An arginine stands in a loop between helices of the target, a RING-type E3 ubiquitin transferase, offering a partner both a positive charge and a long flank to lean on. That partner is an 81-residue minibinder. All structures and binding effects here are computed, not measured, and may be mistaken.

Target: MSKHMYCTGNLSDKELKEQGNRLFSLRKYDEAVNFYSKAIIKNPDIAHYFTNRALCYLKLLKYEQACTDCRRALDMDSNTVKGHFFLGQALLELENYDESVKHLQRALDLAKEQKLNFGDDIAAQLRMARKKRFSLMEEKRIAQEIELQTYLNKLITDDRERQLKELTEVEGGSEAAAEQAQQIEEKCVGYVYFVSRKKSLGVII

Starting binder: MDKEELKERIIEALKLKAEEQKEKLLEIAEEYDPKDMLEAMEEALVEFNEDMDEKTYFSEAQDKVIDEFIEYLEEKIKKEE

Structure prediction before any mutation:
Amino acid sequence: MSKHMYCTGNLSDKELKEQGNRLFSLRKYDEAVNFYSKAIIKNPDIAHYFTNRALCYLKLLKYEQACTDCRRALDMDSNTVKGHFFLGQALLELENYDESVKHLQRALDLAKEQKLNFGDDIAAQLRMARKKRFSLMEEKRIAQEIELQTYLNKLITDDRERQLKELTEVEGGSEAAAEQAQQIEEKCVGYVYFVSRKKSLGVII
Amino acid sequence: MDKEELKERIIEALKLKAEEQKEKLLEIAEEYDPKDMLEAMEEALVEFNEDMDEKTYFSEAQDKVIDEFIEYLEEKIKKEE
């Protein structure tokens, strides 16, 4: 740390932001956060102080803090392209894919309107967010199919146990009862196999 | 080549996509002392991001190239001491 940083109390919010920008450019994200935070304390109504700090938080993998700052910037100006973009990126890393897609799409639309040079980067993040959202939806669908199959298999095996119990209470250990018990077992195995095969196809036809 | 010209060459390289950026920065680095290259790199980054509020943004791939390149220069400087 430079010993000259002790004199920051005399700097304007704009000068503090400019020092934060310099430190950010030098890849010193922790130090940049400190300067942006001081700028925000002096003037809390400037949206890009929050988006600048949010970007630092993204570089530091502090996604919740990035979200908070992005939402504050968007409260001030709902058309802040970087607010939507950085929020969408943070939400993607937090696995909130529905909201991520919403903000990334808005950021892309605004970036095209304003002819910003990072529209392609936004589009790439949007494609990833959509892919992850689809993968999560598919994972949930498969989990629901497994739950249904588990329930159906339980019904099948419970019915087998009921039938076998009734058979031993009526027939009482005869050769005919053993043969009928074998038939019940073979039928149960067939039903469980059938239910499992439909699960592998991922569809109940 | 003077320091201003070196800085301008680095600024033009920083505009390139990540793979081309890496190749160009390494090409420039062969022509200069690593200390001069690192100093010019830092000045170029500051100037390139002068108004990060609206227009400039490095992609994740570009950031990785930049970080790795700075590390490369720092290691080269240590070897030459």

The arginine is target Arg27. On the binder's fourth helix, Ile66 rests against it while Asp63 and Asp67 form salt bridges with it. The third helix lies along target Arg22, Ser25 and Leu26, and the intervening binder loop reaches target Lys17, Lys82 and several aromatic rings. Each mutant carries replacements in the binder and is compared with its parent, the best design so far.

## Mutant 1: positions 55 and 60

The replacements are p.Lys55Gly and p.Glu60Ala. Loop residue Lys55 grazes target Lys82, Asn117 and Phe118, while Glu60, on the fourth helix, has no lasting partner. The mutant is predicted to bind better and becomes the parent. The Ala60 backbone hydrogen-bonds to target Asp121, although binder Tyr57 leaves target Leu55. Either replacement may relieve repulsion between like charges.

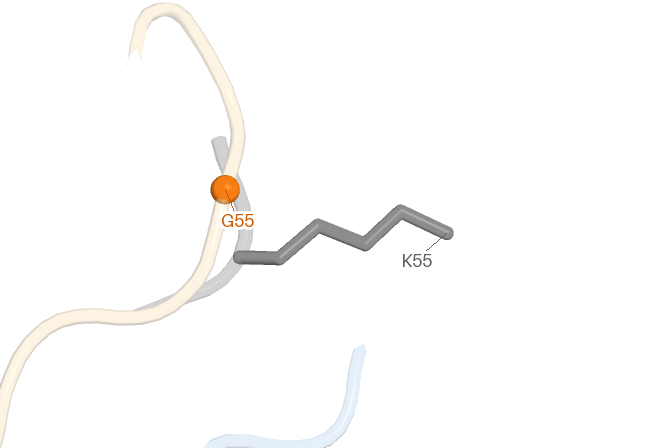
The p.Lys55Gly site, old side chain gray and new residue orange, with no target residue (blue in other close-ups) near enough to draw. Each close-up shows one of several predicted models, with close polar atoms joined by dashes; the text counts only contacts that most of the models share.

## Mutant 2: positions 63 and 74

Here p.Asp63Glu lengthens the acid that pairs with target Arg27 and Lys59, and p.Glu74Arg reverses an unengaged charge on the same helix. With both introduced, computed affinity falls. Glu63 keeps the salt bridges and Arg74 brushes target Leu26, so the contacts leave the loss unexplained.

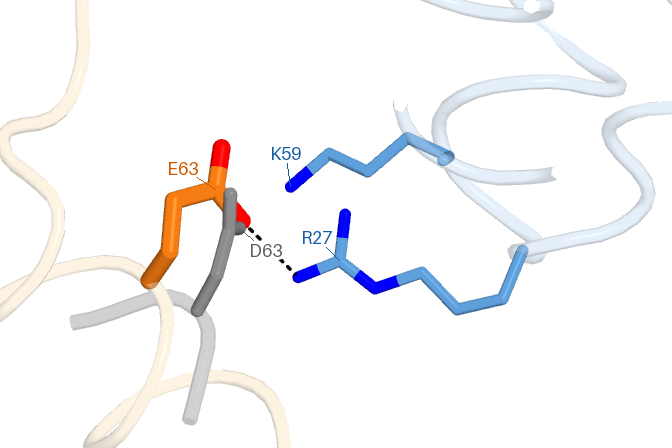
The p.Asp63Glu replacement beside target Arg27 and Lys59.

## Mutant 3: positions 57 and 67

In the loop, p.Tyr57Lys removes a ring lying against target Lys82, Phe86 and Phe118, while p.Asp67Tyr removes a helical acid paired with target Arg27. The modelling suggests that this leaves affinity far lower. No reliable bound arrangement emerges. Lost aromatic packing and a more positive binder facing a basic surface could both contribute.

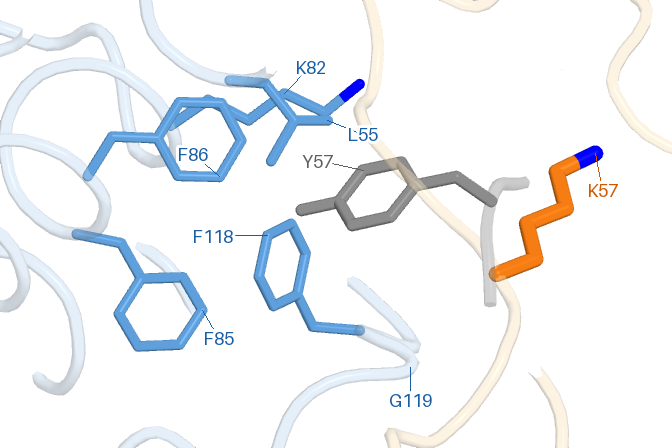
The p.Tyr57Lys replacement near target Leu55, Lys82, Phe86 and Phe118.

## Mutant 4: positions 42 and 57

The replacement p.Glu42Gln neutralizes a third-helix residue resting on target Leu26, and p.Tyr57Pro takes the ring from beside target Phe86 and Phe118. We would expect weaker binding than the parent's. Gln42 keeps its packing, whereas Pro57 finds no stable contact, making the missing ring the likelier cause, though it is not tested alone.

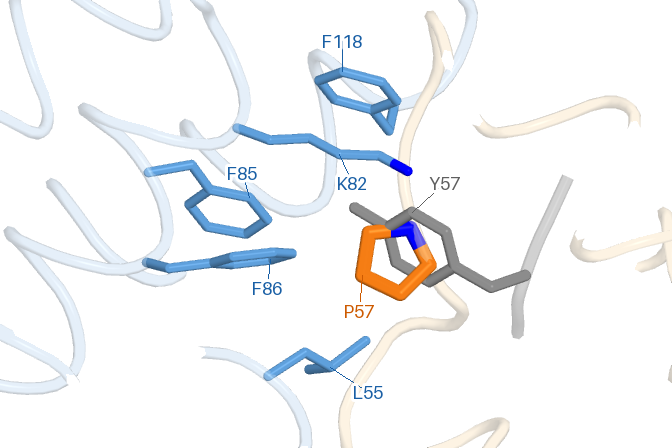
The p.Tyr57Pro replacement with target Lys82, Phe85, Phe86 and Phe118.

## Mutant 5: positions 42 and 63

Here p.Glu42Asp shortens the side chain on target Leu26, and p.Asp63Pro removes the acid shared by target Arg27 and Lys59. Grafting them onto the parent greatly loosens its predicted grip. The binder cannot be placed with confidence. Proline has neither a charge nor an amide hydrogen, so it may cost the salt bridges and distort the fourth helix.

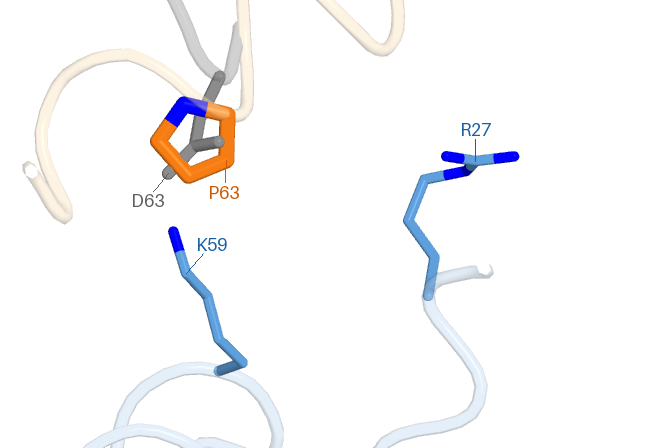
The p.Asp63Pro replacement facing target Arg27 and Lys59.

## Mutant 6: positions 49 and 53

This mutant combines p.Asn49Ile and p.Asp53Trp. Asn49, on the third helix, hydrogen-bonds to target Ser25; loop residue Asp53 pairs with target Lys17 and touches His48. The mutant is predicted to bind worse. Ile49 meets target Phe24 and Ser25, Trp53 meets target Asn52, and binder Val46 loses target Leu26. The new packing apparently fails to repay the lost polar bonds.

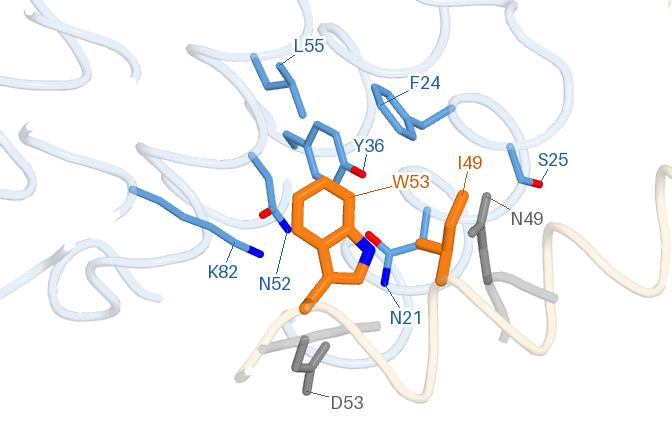
The p.Asp53Trp and p.Asn49Ile replacements among target Asn21, Phe24, Ser25 and Asn52.

## Mutant 7: positions 49, 57, 63 and 66

Together, p.Asn49His, p.Tyr57Leu, p.Asp63Ala and p.Ile66Thr alter the partners of target Ser25, Phe86, Phe118, Lys59 and Arg27. With these introduced, computed affinity falls sharply. No dependable complex results, and with so much of the interface changed, no single replacement can be blamed.

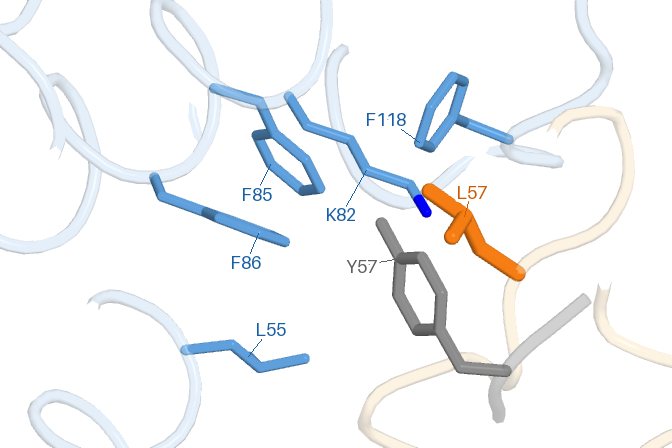
The p.Tyr57Leu replacement, laid onto the parent's pose, near target Lys82, Phe86 and Phe118.

## Mutant 8: positions 45, 54, 57 and 60

The replacements are p.Leu45Ser, p.Glu54Gln, p.Tyr57Arg and p.Ala60Gly. Leu45 and Glu54 skim target Ser25 and Lys82 respectively, Tyr57 lies on the target's aromatic patch, and the Ala60 backbone bonds to target Asp121. It would seem that the set leaves predicted affinity much lower. The binding mode is unresolved. Arginine may repel target Lys82, and glycine may fray the fourth helix.

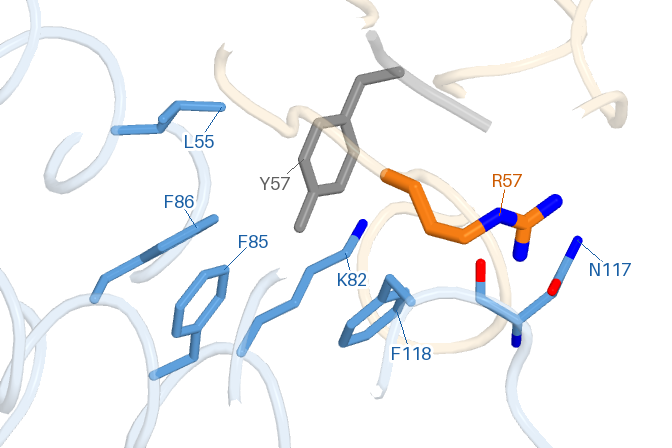
The p.Tyr57Arg replacement with target Lys82, Phe86, Asn117 and Phe118.

## Mutant 9: positions 54 and 63

Here p.Glu54Arg reverses a loop charge close to target Lys82, and p.Asp63Glu again extends the partner of target Arg27 and Lys59. We would expect binding to be weaker than the parent's. The salt bridges persist, Arg54 grazes target Leu116, and binder Val46 slips off target Leu26. Both Glu63 mutants fare worse, hinting that the shorter acid fits better, but each carries another replacement.

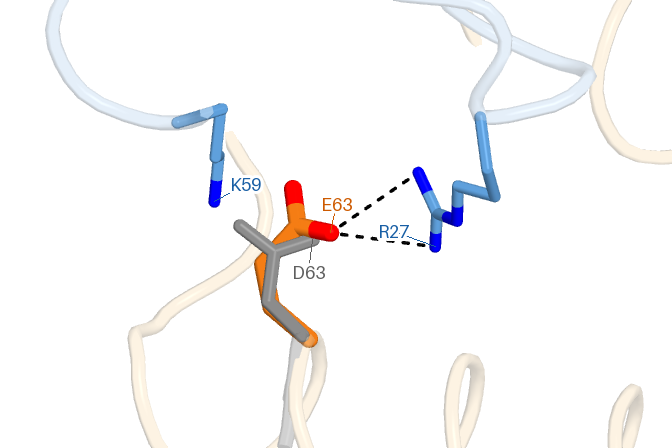
Target Arg27 and Lys59 alongside the p.Asp63Glu replacement.

## Mutant 10: positions 58 and 67

Both p.Phe58Glu and p.Asp67Glu concern target Arg27, which loop residue Phe58 brushes and Asp67 holds by a salt bridge. Adding them to the parent loosens its modelled grip. Glu58 gains a bridge to the arginine, but Glu67 merely rests against it. The charge pairing moves, perhaps to a less favorable geometry.

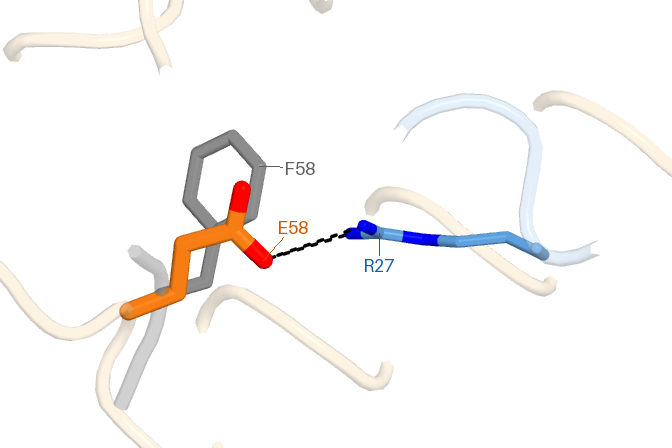
The p.Phe58Glu replacement next to target Arg27.

## Mutant 11: positions 54 and 59

The loop replacements p.Glu54Arg and p.Ser59Asn change residues in glancing contact with target Lys82 and Asp121 respectively. The mutant is predicted to bind worse. Both contacts remain faint and offer little explanation, although arginine near the target's lysine could be repulsive.

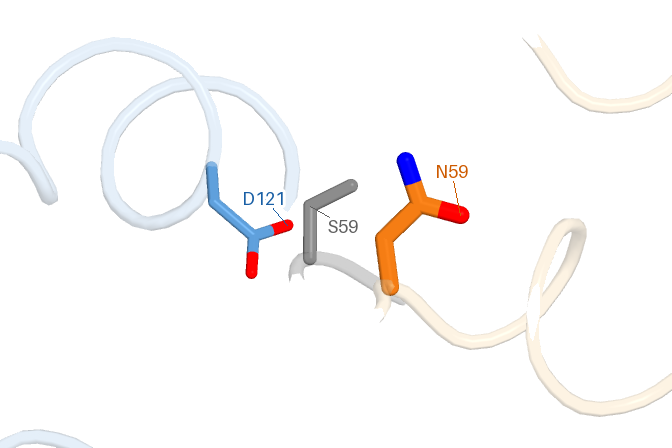
The p.Ser59Asn replacement near target Asp121.

## Mutant 12: positions 53, 57, 63 and 67

Here p.Asp53Glu lengthens the partner of target Lys17, p.Tyr57Lys removes the ring on target Phe86 and Phe118, and p.Asp63His and p.Asp67Asn remove the acids at target Arg27. With these introduced, predicted affinity drops steeply. No trustworthy placement is found. Histidine and asparagine can hydrogen-bond, but probably cannot stand in for negative charge here.

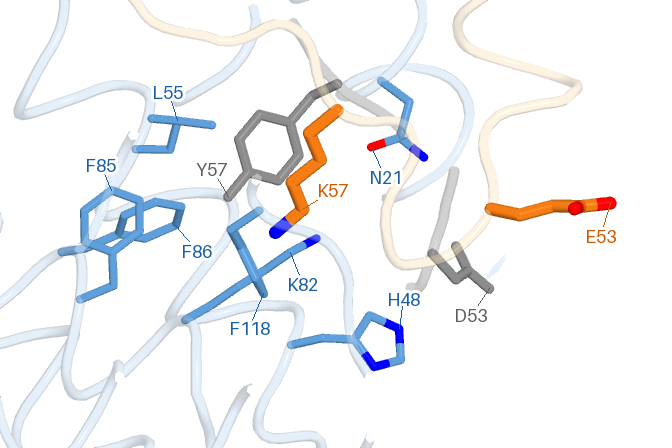
The p.Asp53Glu and p.Tyr57Lys replacements, overlaid on the parent's pose, with target Asn21, His48, Lys82 and Phe86.

## Mutant 13: positions 54 and 63

The replacement p.Glu54Val removes an acid that skims target Lys82, and p.Asp63Pro removes the one bridging target Arg27 and Lys59. The pair appears to leave computed affinity far lower. The complex is poorly defined, as in the earlier Pro63 mutant, which casts suspicion on the helical proline without isolating it.

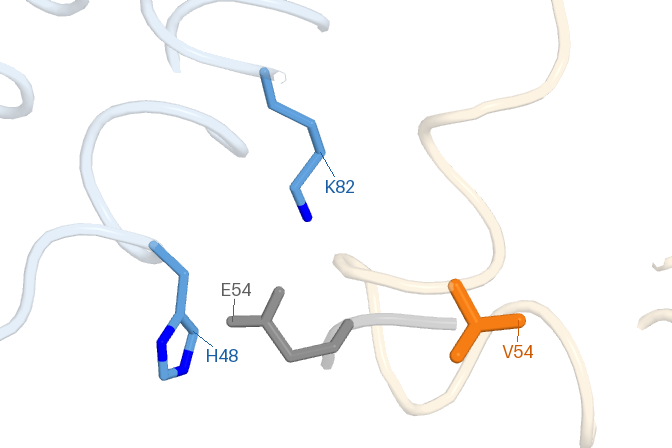
The p.Glu54Val replacement beside target His48 and Lys82.

## Mutant 14: positions 45 and 70

On the third helix, p.Leu45Phe enlarges a residue just reaching target Ser25; on the fourth, p.Ile70Val trims one just reaching target Arg27. We would expect much weaker binding than the parent's. The binder has no convincing position on the target. Such faint contacts hardly explain so large a loss; disturbed packing between the binder's own helices is one possibility.

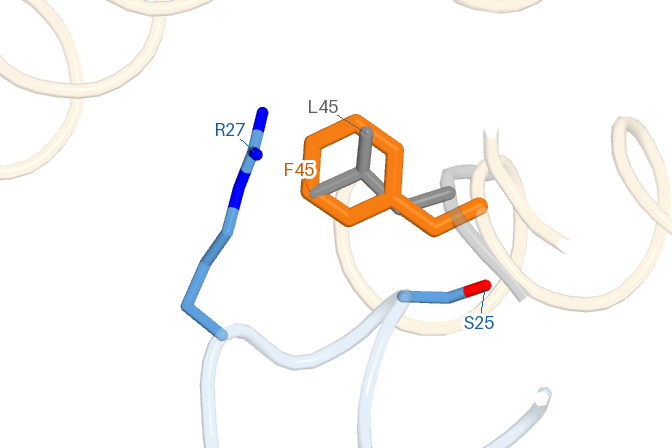
The p.Leu45Phe replacement, superimposed on the parent's pose, near target Ser25 and Arg27.

## Mutant 15: positions 41, 54, 56 and 70

The replacements are p.Met41Phe, p.Glu54Pro, p.Thr56Asp and p.Ile70Leu. Met41 on the third helix and Thr56 in the loop have no regular target partner, while Glu54 and Ile70 graze target Lys82 and Arg27 respectively. Grafting the set onto the parent greatly improves its predicted grip, and all four are carried forward.

The binder shifts on the target. Pro54 nestles against target Phe24 and Asn52 and bonds through its backbone to target Lys82, which also gains a salt bridge from Asp56. Binder Asp53 and the Met52 backbone now hydrogen-bond to target Asn21. Asp53 trades target His48 for Asn52, and Tyr57 leaves target Phe118. Phe41 and Leu70 add no contacts. Proline restricts the backbone and may hold the loop in a complementary shape, but the credit belongs to the set.

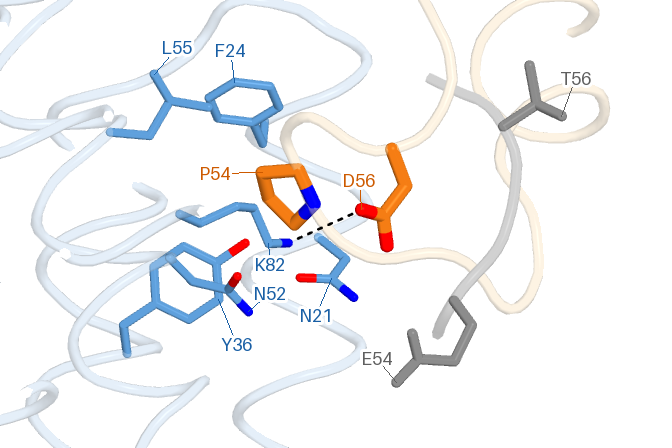
The p.Glu54Pro and p.Thr56Asp replacements, with the old binder laid onto the new pose, among target Asn21, Phe24, Asn52 and Lys82.

## Mutant 16: positions 50 and 57

In the loop, p.Glu50Lys reverses a charge with no settled target contact, and p.Tyr57Met replaces a ring that now only skims target Phe24 and Ser25. The mutant is predicted to bind better and becomes the parent. Met57 lies against target Phe24, while Lys50 stays unengaged. Flexible, nonpolar methionine plausibly suits the shifted loop, though a contribution from the charge reversal cannot be excluded.

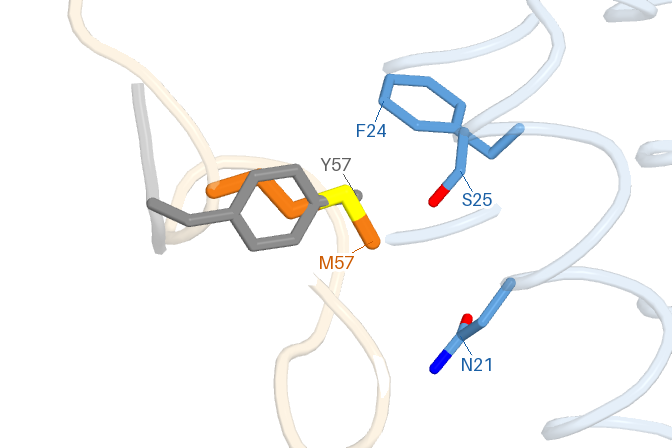
The p.Tyr57Met replacement with target Asn21, Phe24 and Ser25.

## Mutant 17: positions 42, 45, 46 and 54

Here p.Glu42Gln, p.Leu45Phe and p.Val46Leu rework the helical face along target Arg22, Ser25 and Leu26, and p.Pro54Leu replaces the partner of target Phe24, Asn52 and Lys82. With these introduced, modelled affinity plunges. No credible bound structure emerges. The loop may lose its shape without proline, but Phe45 also appears in an earlier large loss.

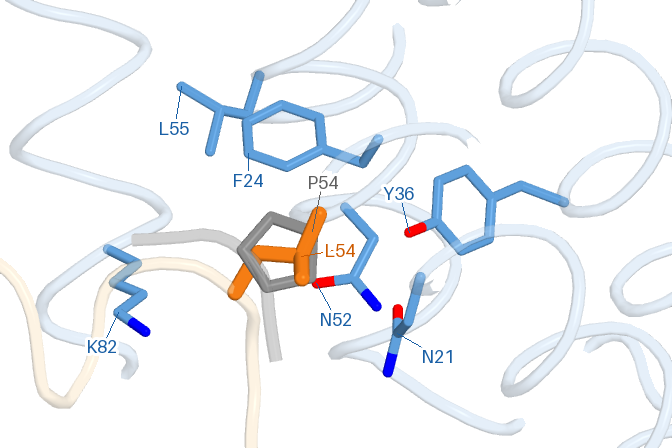
The p.Pro54Leu replacement among target Phe24, Tyr36, Asn52 and Lys82.

## Mutant 18: positions 46 and 67

The replacement p.Val46Ile enlarges the residue seated on target Arg22 and Leu26, and p.Asp67Ser removes an acid paired with target Arg27. It would seem that predicted affinity stays about where it was, and the parent is retained. Ile46 preserves the packing, while Ser67 only brushes the arginine. Either this salt bridge is dispensable or isoleucine offsets its loss.

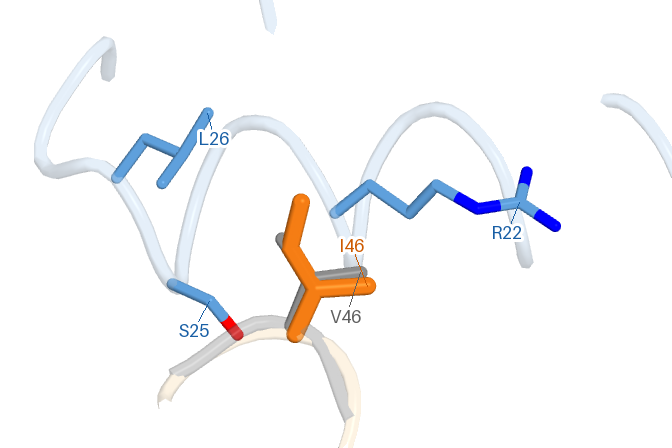
The p.Val46Ile replacement against target Arg22, Ser25 and Leu26.

## What the target asks of a binder

The best design is mutant 16, with a confidently modelled interface and far better predicted binding than the start. It carries p.Met41Phe, p.Glu50Lys, p.Glu54Pro, p.Lys55Gly, p.Thr56Asp, p.Tyr57Met, p.Glu60Ala and p.Ile70Leu.

Final binder: MDKEELKERIIEALKLKAEEQKEKLLEIAEEYDPKDMLEAFEEALVEFNKDMDPGDMFSAAQDKVIDEFLEYLEEKIKKEE

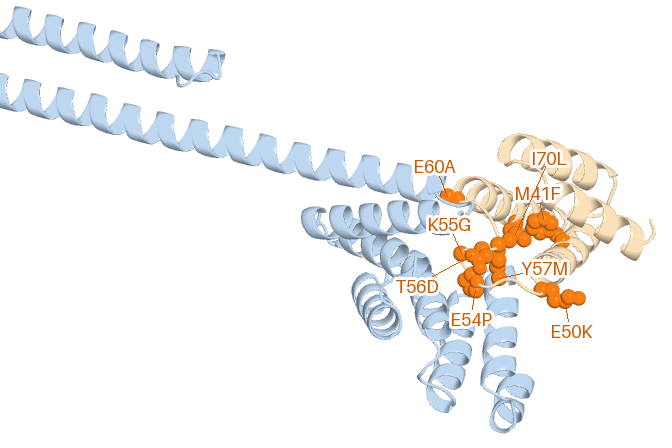
The final complex, target pale blue and binder pale orange, with side chains that differ from the start as orange spheres.

The predictions favor short acids opposite the target's positive charges: binder Asp53 for target Lys17, Asp56 for target Lys82, and Asp63 for target Arg27 and Lys59. Binder Asp67 appears more negotiable. They also favor moderate nonpolar side chains, with Pro54 and Met57 on target Phe24, valine or isoleucine at 46 on target Arg22 and Leu26, and Ile66 along target Arg27. Binder Asn49 supplies a hydrogen bond to target Ser25, and small, neutral Ala60 presents its backbone to target Asp121. The preference at 57 seems to depend on the pose, since every mutant lacking tyrosine fares worse until the binder shifts.

The predictions disfavor binders with proline at 63, phenylalanine at 45, positive charge at 54 or 57, or hydrophobic residues at both 49 and 53. Because every mutant combines replacements, each of these preferences remains an inference.